The starting design is a 75-residue minibinder that lays three helices against a hemophore-related protein from Mycobacteriaceae.

Target sequence: MFAGMTAMAAMAFGLAPVAASEPSGKLIETTCSYAQVDAALQAEAPQMADRLHNRPEAQSKVQELLALPVPERRQRVQGFLDRNPDVRAAVQRRKSTPEGQETVAKLNRVAETCHNY

Starting binder: PKKSKKLSKKEAREFKKALKKVLKKDGESLIAELAAFLYAGYLENGDDDDDDDDEIIEALDYILEFFIILFADDD

Backbone model:
């Protein structure tokens, strides 16, 4: 039960050679620049890209988030979700739907391809 | 583009309520500010808008999809 949180991640990493063929599988862990992420987002999820392009202050916040070192970025996210359990629950419900799973797949492809831009 | 069934009206109202709490209690966080800017101020107005409005539901759905990025690593 408790070991599952740590052991699952560590055991999955044991096949790191598979993940090592890609720079990152998760967008929150990206080292891409904003411009690279934006270009990949336009390719994979143009509607999301379009909404972001219409929101310059949101663009600025995404840029701030991407400028954080990955460990700090993850801490900010975890802290936010821990402080806002209703949001965490809503995201978990969405991820359990086909639409949410499709969004995860699109965002993972953004993370996998953004360095090509 | 209209009539997207990404969120039901009930789900949209519940998520809107959750986001309003975020903005009241945690609104200075980077992620809360991002959510507010993505929504373009609807979350802070609290006005009685038409809840059938596809724009409101779509905006909330978009913010929720953006939050999925944050959760992609979490089981």
């Amino acid at each position: 039960m408790f070991a599952g949180m740590t052991a699952m991640a560590a055991m999955a990493f044991g096949l790191a050679p598979v993940a090592a063929s890609e720079p990152s599988g998760k967008l929150i862990e990206t080292t891409c620049s904003y411009a690279q992420v934006d270009a990949a987002l336009q390719a994979e999820a143009p509607q999301m890209a379009d909404r972001l392009h219409n929101r310059p202050e949101a663009q600025s916040k995404v840029q701030e988030l991407l400028a954080l070192p990955v460990p700090e970025r993850r801490q900010r996210v975890q802290g936010f979700l821990d402080r806002n359990p209703d949001v965490r629950a809503a995201v978990q419900r969405r991820k359990s739907t086909p639409e949410g799973q499709e969004t995860v797949a699109k965002l993972n492809r953004v993370a996998e391809t953004c360095h090509n831009y | 583009p209209k009539k997207s069934k990404k969120l039901s009206k009930k789900e949209a109202r519940e998520f809107k309520k959750a986001l309003k709490k975020v903005l009241k209690k945690d609104g200075e966080s980077l992620i809360a500010e991002l959510a507010a800017f993505l929504y373009a101020g609807y979350l802070e107005n609290g006005d009685d808008d038409d809840d059938d409005d596809d724009e409101i539901i779509e905006a909330l759905d978009y913010i929720l999809e953006f939050f999925i990025i944050l959760f992609a690593d979490d089981d």

The binder's first helix runs past target Asp86 and Ala90, and its second covers the stretch from target Glu57 to Leu65. The third presents a largely hydrophobic run, binder Tyr62 to Phe71, to target residues including Leu27, Met48, Val91 and Leu107. Salt bridges reach target Lys61, Asp86 and Arg94, among others. All structures and binding effects here are model predictions, and experiments might show something different.

## Variant 1

With K6G and F71L, predicted affinity is about unchanged. Binder residue 6 hydrogen-bonds to target Arg94 through its backbone, which glycine can also do. At the end of the third helix, Leu71 gives up the phenylalanine's contacts with target Arg88 and Gln92 but keeps Leu81, Val91 and Lys95, so a smaller hydrophobic side chain seems sufficient. The starting sequence remains the working design.

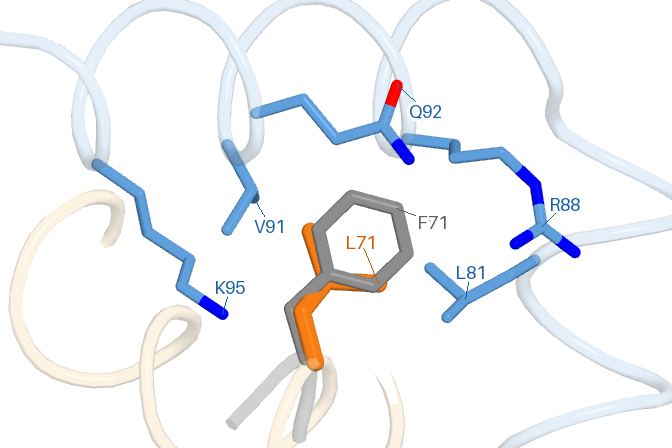
F71L beside target Leu81, Arg88, Val91, Gln92 and Lys95, with the old side chain gray, the new one orange and target residues blue. In every panel, a dashed line is a polar contact in that particular model; the text counts only contacts that most of the models share.

## Variant 2

A18L, V22N, E33Q and L38V together are expected to hurt badly. The binder can no longer be placed reliably, so only the old contacts offer clues. Binder Val22 lay against target Phe80 and Asn84, and binder Glu33 paired with target Lys61. Making the first polar and the second neutral could cost both interactions, though neither replacement is tested alone.

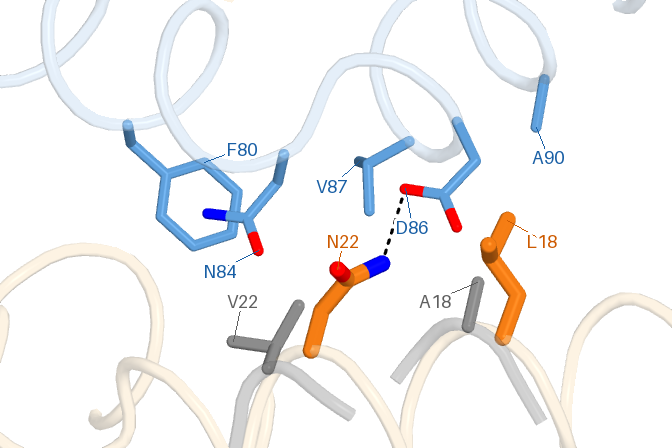
V22N and A18L with target Phe80, Asn84, Asp86, Val87 and Ala90.

## Variant 3

The combination of V22I, F37T and F71G scores far below the working design. Binder Ile22 adds a contact with target Val87, while binder Thr37 loses the ring's contact with target Lys61. Gly71 retains the backbone hydrogen bond to target Lys95 but has no side chain to cover Leu81 and Val91. Since leucine is tolerated there, the vacated hydrophobic patch is a likely contributor.

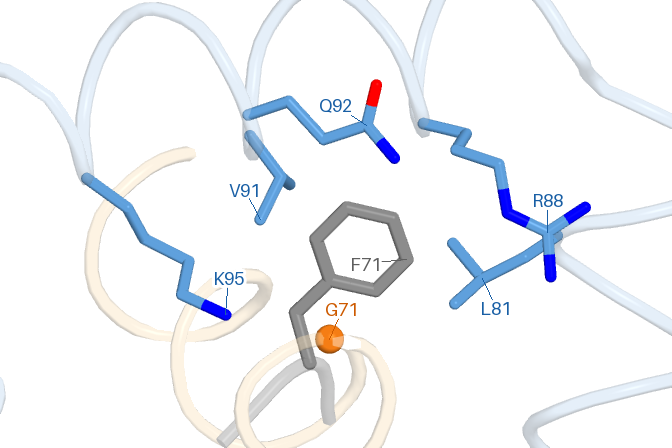
F71G with target Leu81, Arg88, Val91, Gln92 and Lys95.

## Variant 4

Predicted affinity falls steeply with L30M, D61Y, E65Y and F71E, and no dependable complex emerges. Binder Asp61 and Glu65 both formed salt bridges with target Arg94, which tyrosines cannot replace. Glutamate at binder position 71 would also bring a charge against target Leu81 and Val91. Either change could be costly.

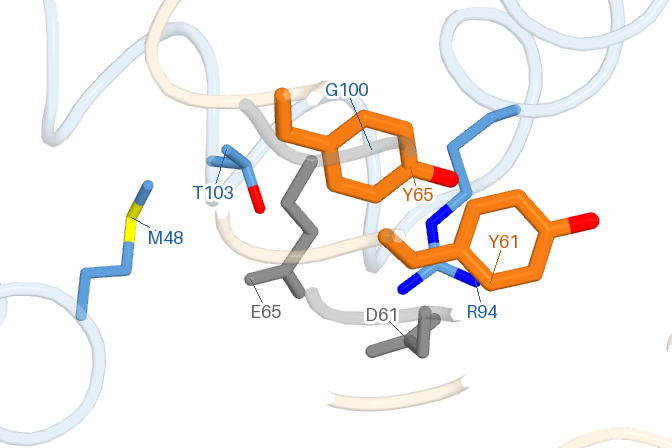
E65Y and D61Y, laid onto the earlier design's pose, near target Met48, Arg94 and Thr103.

## Variant 5

L34K with F67L is predicted to impair binding severely, leaving the binder's position uncertain. Leu34, in its second helix, sat against target Ala58, Lys61 and Val62. A lysine there would put a positive charge on a partly nonpolar surface beside another lysine. Shrinking binder Phe67, which touched target Phe80, Val87 and Val91, may add to the loss.

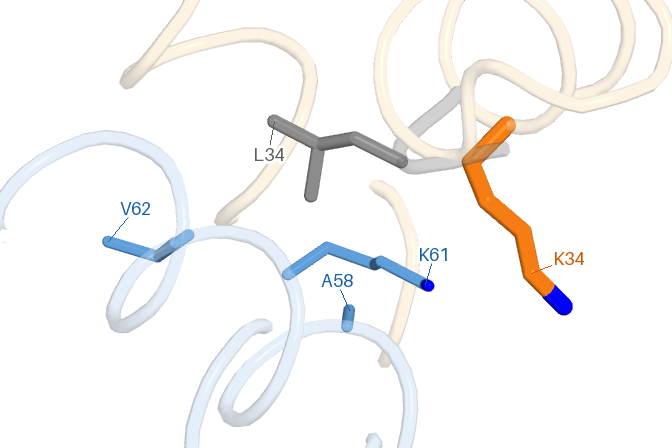
L34K, superimposed on the earlier design's pose, with target Ala58, Lys61 and Val62.

## Variant 6

K21E, L34W, Y62W and F66M bring a large drop in predicted affinity, with no trustworthy arrangement of the two chains. Binder Lys21 paired with target Asp86, so glutamate would turn attraction into repulsion. The tryptophans may also be too bulky for the spaces beside target Val62 and Met48, both of which binder Phe66 touched.

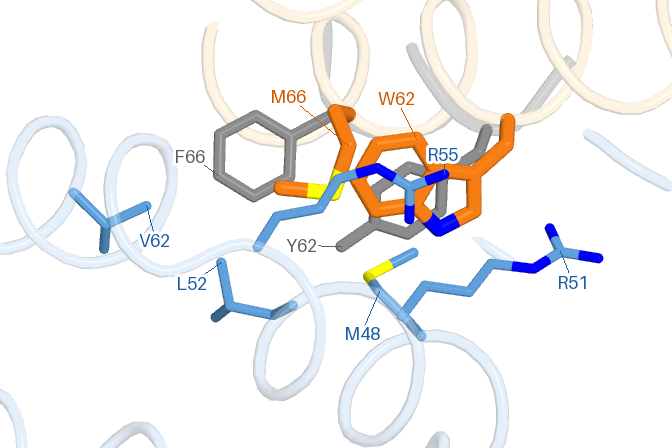
Y62W and F66M among target Met48, Arg51, Leu52, Arg55 and Val62.

## Variant 7

A variant carrying E14Q, A40M, E58S and F71L scores about level with the working design and is not kept. Binder positions 14 and 40 only grazed the target and now make no lasting contact, while Ser58 gains a backbone hydrogen bond to target Arg51. Binder Leu71 again covers target Leu81 and Val91, suggesting that this pair is what its side chain most needs to reach.

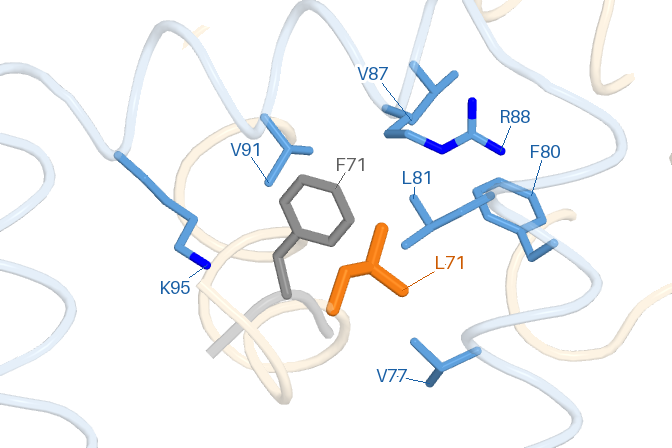
F71L with surrounding target residues, including Phe80, Leu81, Val91 and Lys95.

## Variant 8

E14Q and L34F leave predicted binding much as it was, and the working design stands. Binder Gln14 has no stable partner. Phe34 meets the same target residues as the leucine, Ala58, Lys61 and Val62, while binder Tyr62 shifts from target Met48 to Gln47. An aromatic ring apparently fits at position 34, without evident advantage.

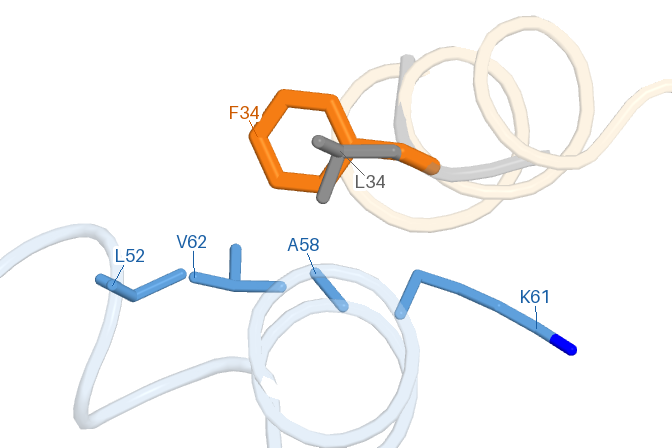
L34F beside target Leu52, Ala58, Lys61 and Val62.

## Variant 9

Together, E14Q, A18E and E33A are expected to hurt greatly, and the binder finds no convincing placement. E14Q has already appeared in two neutral variants, which points toward the other replacements. Binder Glu18 would put an acid where alanine rested on target Asp86, and binder Ala33 cannot form the salt bridge to target Lys61.

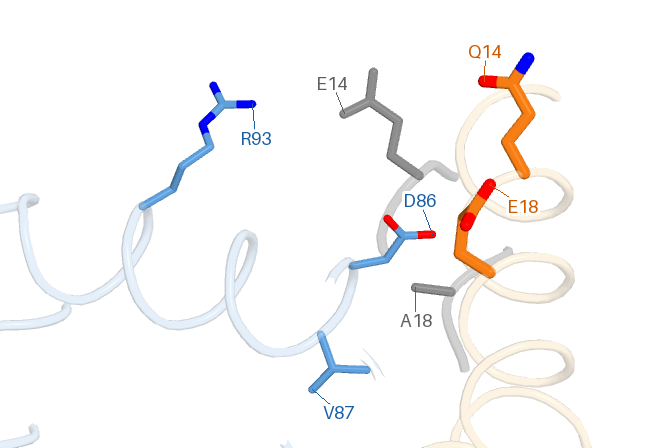
A18E and E14Q, laid onto the earlier design's pose, near target Asp86, Val87 and Arg93.

## Variant 10

With F37D and E65I, predicted affinity falls sharply and the modelled complex becomes unreliable. Binder Phe37 lay across target Glu57, Ala58 and Lys61, so aspartate would remove a broad nonpolar surface and bring a negative charge toward that glutamate. Isoleucine at binder position 65 also forfeits a salt bridge to target Arg94.

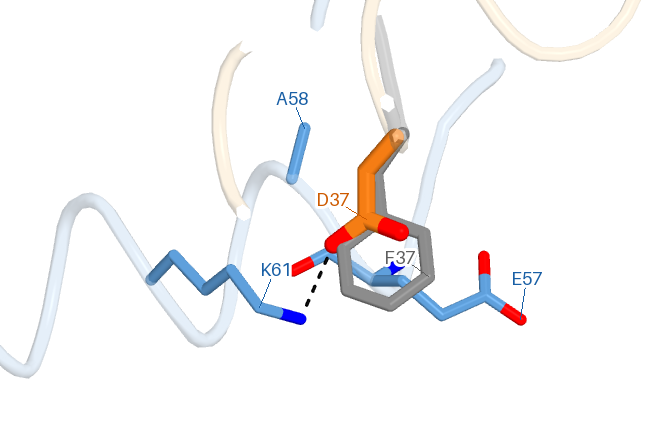
F37D with target Glu57, Ala58 and Lys61.

## Variant 11

F37V and E65R, at the same two positions, have little net effect on predicted binding and are not carried forward. Binder Val37 still touches target Glu57 and Ala58. Binder Arg65 lies along target Met48 and Thr103, despite the nearby positive charge of Arg94. The salt bridge from position 65 thus looks dispensable, making aspartate the likelier problem in variant 10.

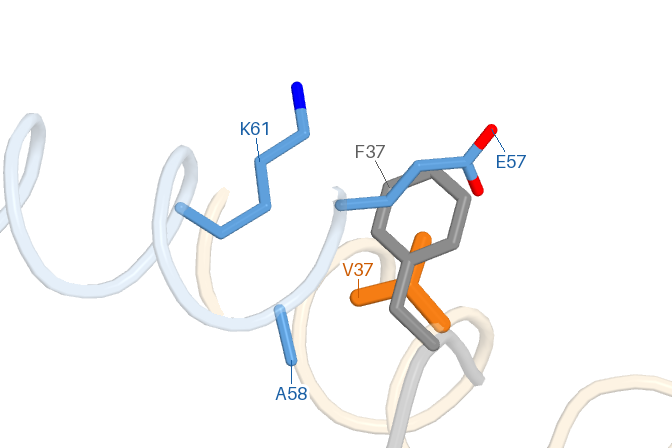
F37V with target Glu57, Ala58 and Lys61.

## Variant 12

The pair L34M and F71E scores far below the working design, without a well-defined binding mode. Methionine keeps binder position 34 hydrophobic opposite target Val62, whereas glutamate at binder position 71 would have to shed water to sit on target Leu81 and Val91. That is the more plausible cause, although the methionine cannot be cleared.

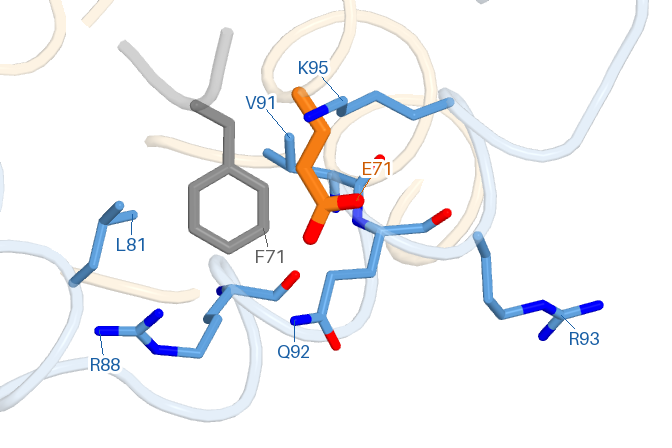
F71E, superimposed on the earlier design's pose, near target Leu81, Arg88, Val91 and Lys95.

## Variant 13

Predicted affinity holds roughly steady with K6L, Y62F, F66L and F71L, so the working design stays. Binder Leu6 lets go of target Arg94. Binder Phe62 loses the tyrosine's hydrogen bond to the target Met48 backbone but still rests on Met48 and Arg51. Leu66 keeps target Met48 while losing Val62, and Leu71 keeps target Leu81 and Val91. The third helix seems to tolerate modest trimming that preserves its hydrophobic character.

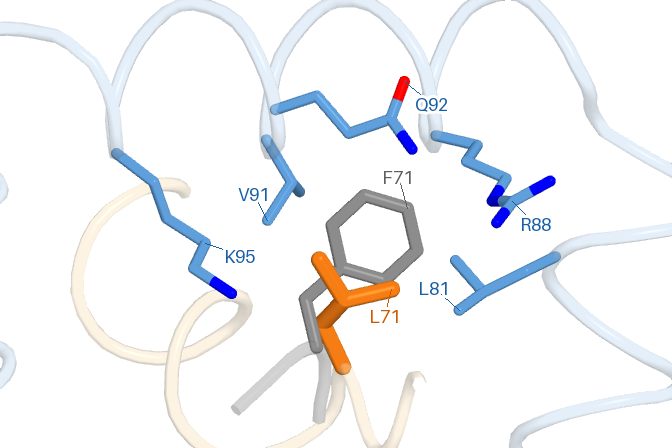
F71L beside target Leu81, Arg88, Val91, Gln92 and Lys95.

## Variant 14

F15M, F37L and Y62P are predicted to impair binding heavily, and where the binder sits is unresolved. Three rings disappear, from contacts with target Ala90, with Glu57 to Lys61, and with Met48 and Arg51, respectively. Since valine is tolerated at binder position 37, proline is the stronger suspect: it lacks a backbone amide hydrogen and could disrupt the third helix.

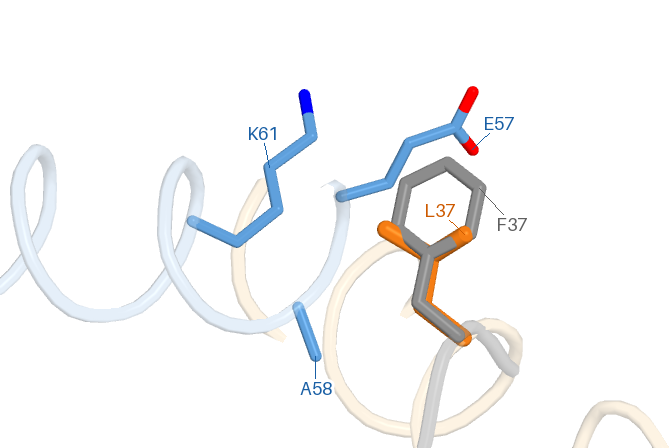
F37L with target Glu57, Ala58 and Lys61.

## Variant 15

With K21R, I31F, I68L and I69F, predicted affinity rises, and this becomes the working design. Binder Arg21 preserves the salt bridge to target Asp86, while binder Leu68 loses touch with target Val104.

Both new rings reach further than the isoleucines they replace. Binder Phe31 keeps target Val77 and Phe80 and adds Leu65 and Arg76, and binder Phe69 adds target Met48 to Leu27 and Leu107. Fuller packing at these largely hydrophobic sites is a reasonable explanation, though the four replacements cannot be credited separately.

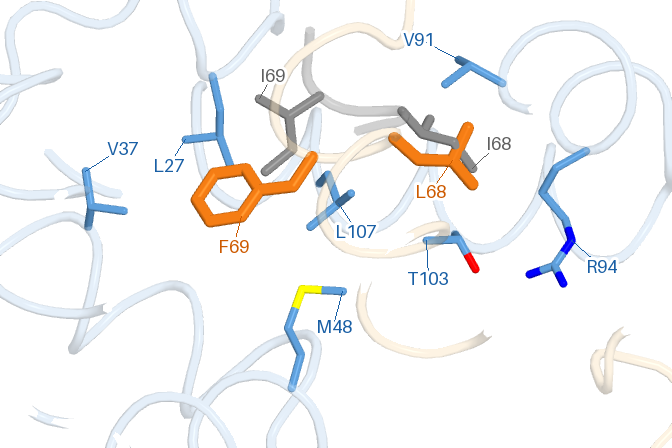
I68L and I69F among target residues including Leu27, Met48, Arg94, Thr103 and Leu107.

## Variant 16

A32G and L68I are expected to help, and both enter the working design. Binder Gly32 only brushes target Phe80, as the alanine did. The restored Ile68 keeps target Arg94 and Thr103 but loses Lys95. Elsewhere, binder Leu7, Asp26 and Leu30 gain contacts with target Arg94, Phe80 and Arg76, respectively, and binder Glu65 loses its salt bridge to Arg94. The binder may be settling differently, but the local contacts do not explain the gain.

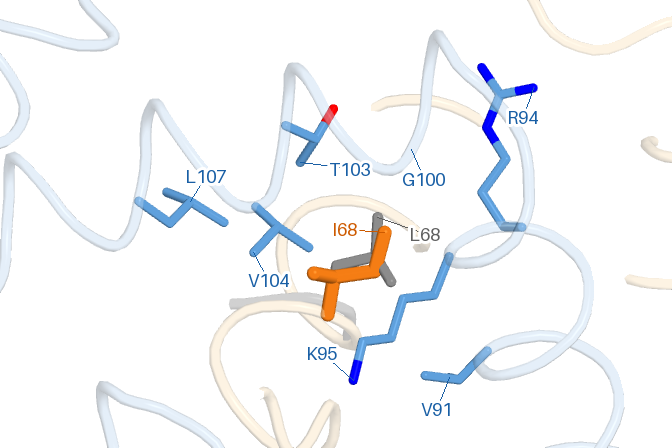
L68I with target Val91, Arg94, Lys95, Thr103 and Val104.

## Variant 17

The set L7I, L30M and L64K scores below the working design. Binder Met30 adds target Glu64 and Leu68 to its contacts, but binder Ile7 scarcely reaches target Arg94. On the third helix, Lys64 loses the leucine's contact with target Val91 and remains beside the positively charged Arg94. Those losses may outweigh anything the methionine adds.

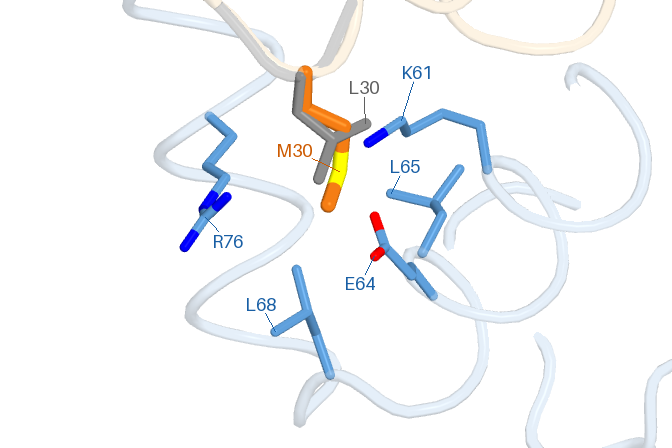
L30M beside target Lys61, Glu64, Leu65, Leu68 and Arg76.

## Variant 18

Predicted affinity falls with E33K, A59G and F69L. Binder Lys33 faces target Lys61 with a like charge in place of a salt bridge, and Gly59 loses a marginal contact with target Arg51. In the working design, binder Phe69 makes backbone hydrogen bonds with target Lys26 and Leu27 and nestles against both, along with Val37, Leu41, Leu107 and Val110. Leucine retains only the packing against Leu27 and Leu107. Repulsion and an underfilled pocket could both contribute.

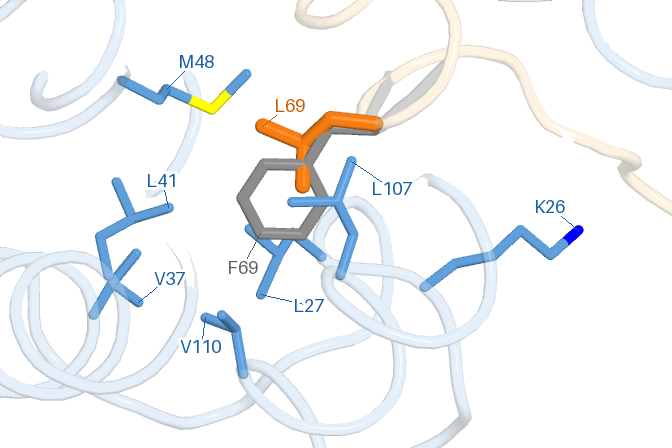
F69L among target Lys26, Leu27, Val37, Leu41, Leu107 and Val110.

## Variant 19

K5G, Y62F and D75N are predicted to improve binding and are carried forward. Binder Tyr62 has by this stage lost its hydrogen bond and touches only target Arg51, whereas phenylalanine also reaches Met48. Near the binder's ends, Gly5 gives up a backbone hydrogen bond to target Arg94, and Asn75 grazes target Lys95. Shedding an unpaired hydroxyl may help, but Y62F is also part of the neutral variant 13, so the gain may depend on context or on the other replacements.

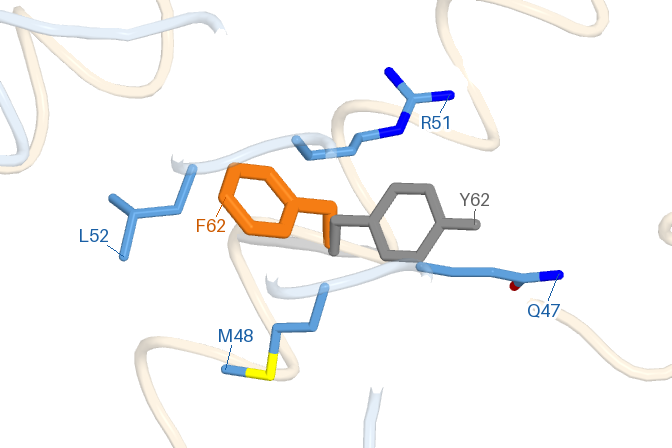
Y62F with target Gln47, Met48, Arg51 and Leu52.

## What the target favors

Variant 19 is the best design overall, scoring far above the start with a confidently predicted interface. It carries K5G, K21R, I31F, A32G, Y62F, I69F and D75N.

Final binder: PKKSGKLSKKEAREFKKALKRVLKKDGESLFGELAAFLYAGYLENGDDDDDDDDEIIEALDFILEFFIFLFADDN

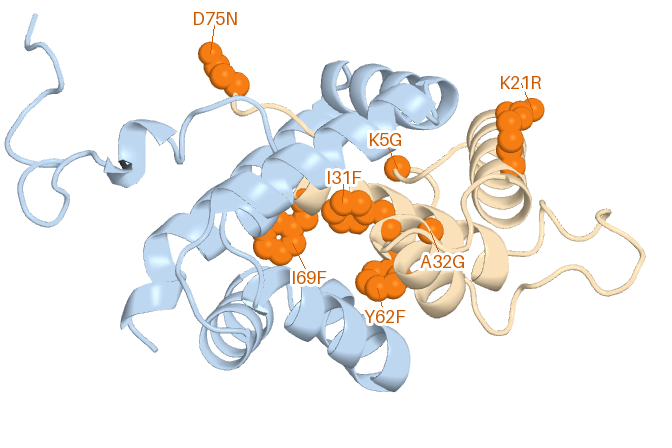
The whole final complex, with the target pale blue, the binder pale orange and side chains that differ from the start as orange spheres.

The predictions favor a broad hydrophobic face on the binder's second and third helices. Binder Phe31 covers target Leu65, Val77 and Phe80, binder Phe69 fills the pocket around target Leu27, Leu41 and Leu107, and binder Phe62 and Phe66 meet target Met48. Leucine or phenylalanine suits binder positions 34 and 71, phenylalanine or valine suits 37, and leucine suits 64.

Around that face, they favor complementary charges: a base at binder position 21 for target Asp86, an acid at 33 for target Lys61, and the retained acids at 11 and 61 for target Arg94. Binder position 65 appears more forgiving.

The things to avoid are inferred from combined replacements. The predictions disfavor charges at binder positions 34, 37, 64 and 71, glycine at 71, proline within the third helix, and like charges facing target Asp86 or Lys61.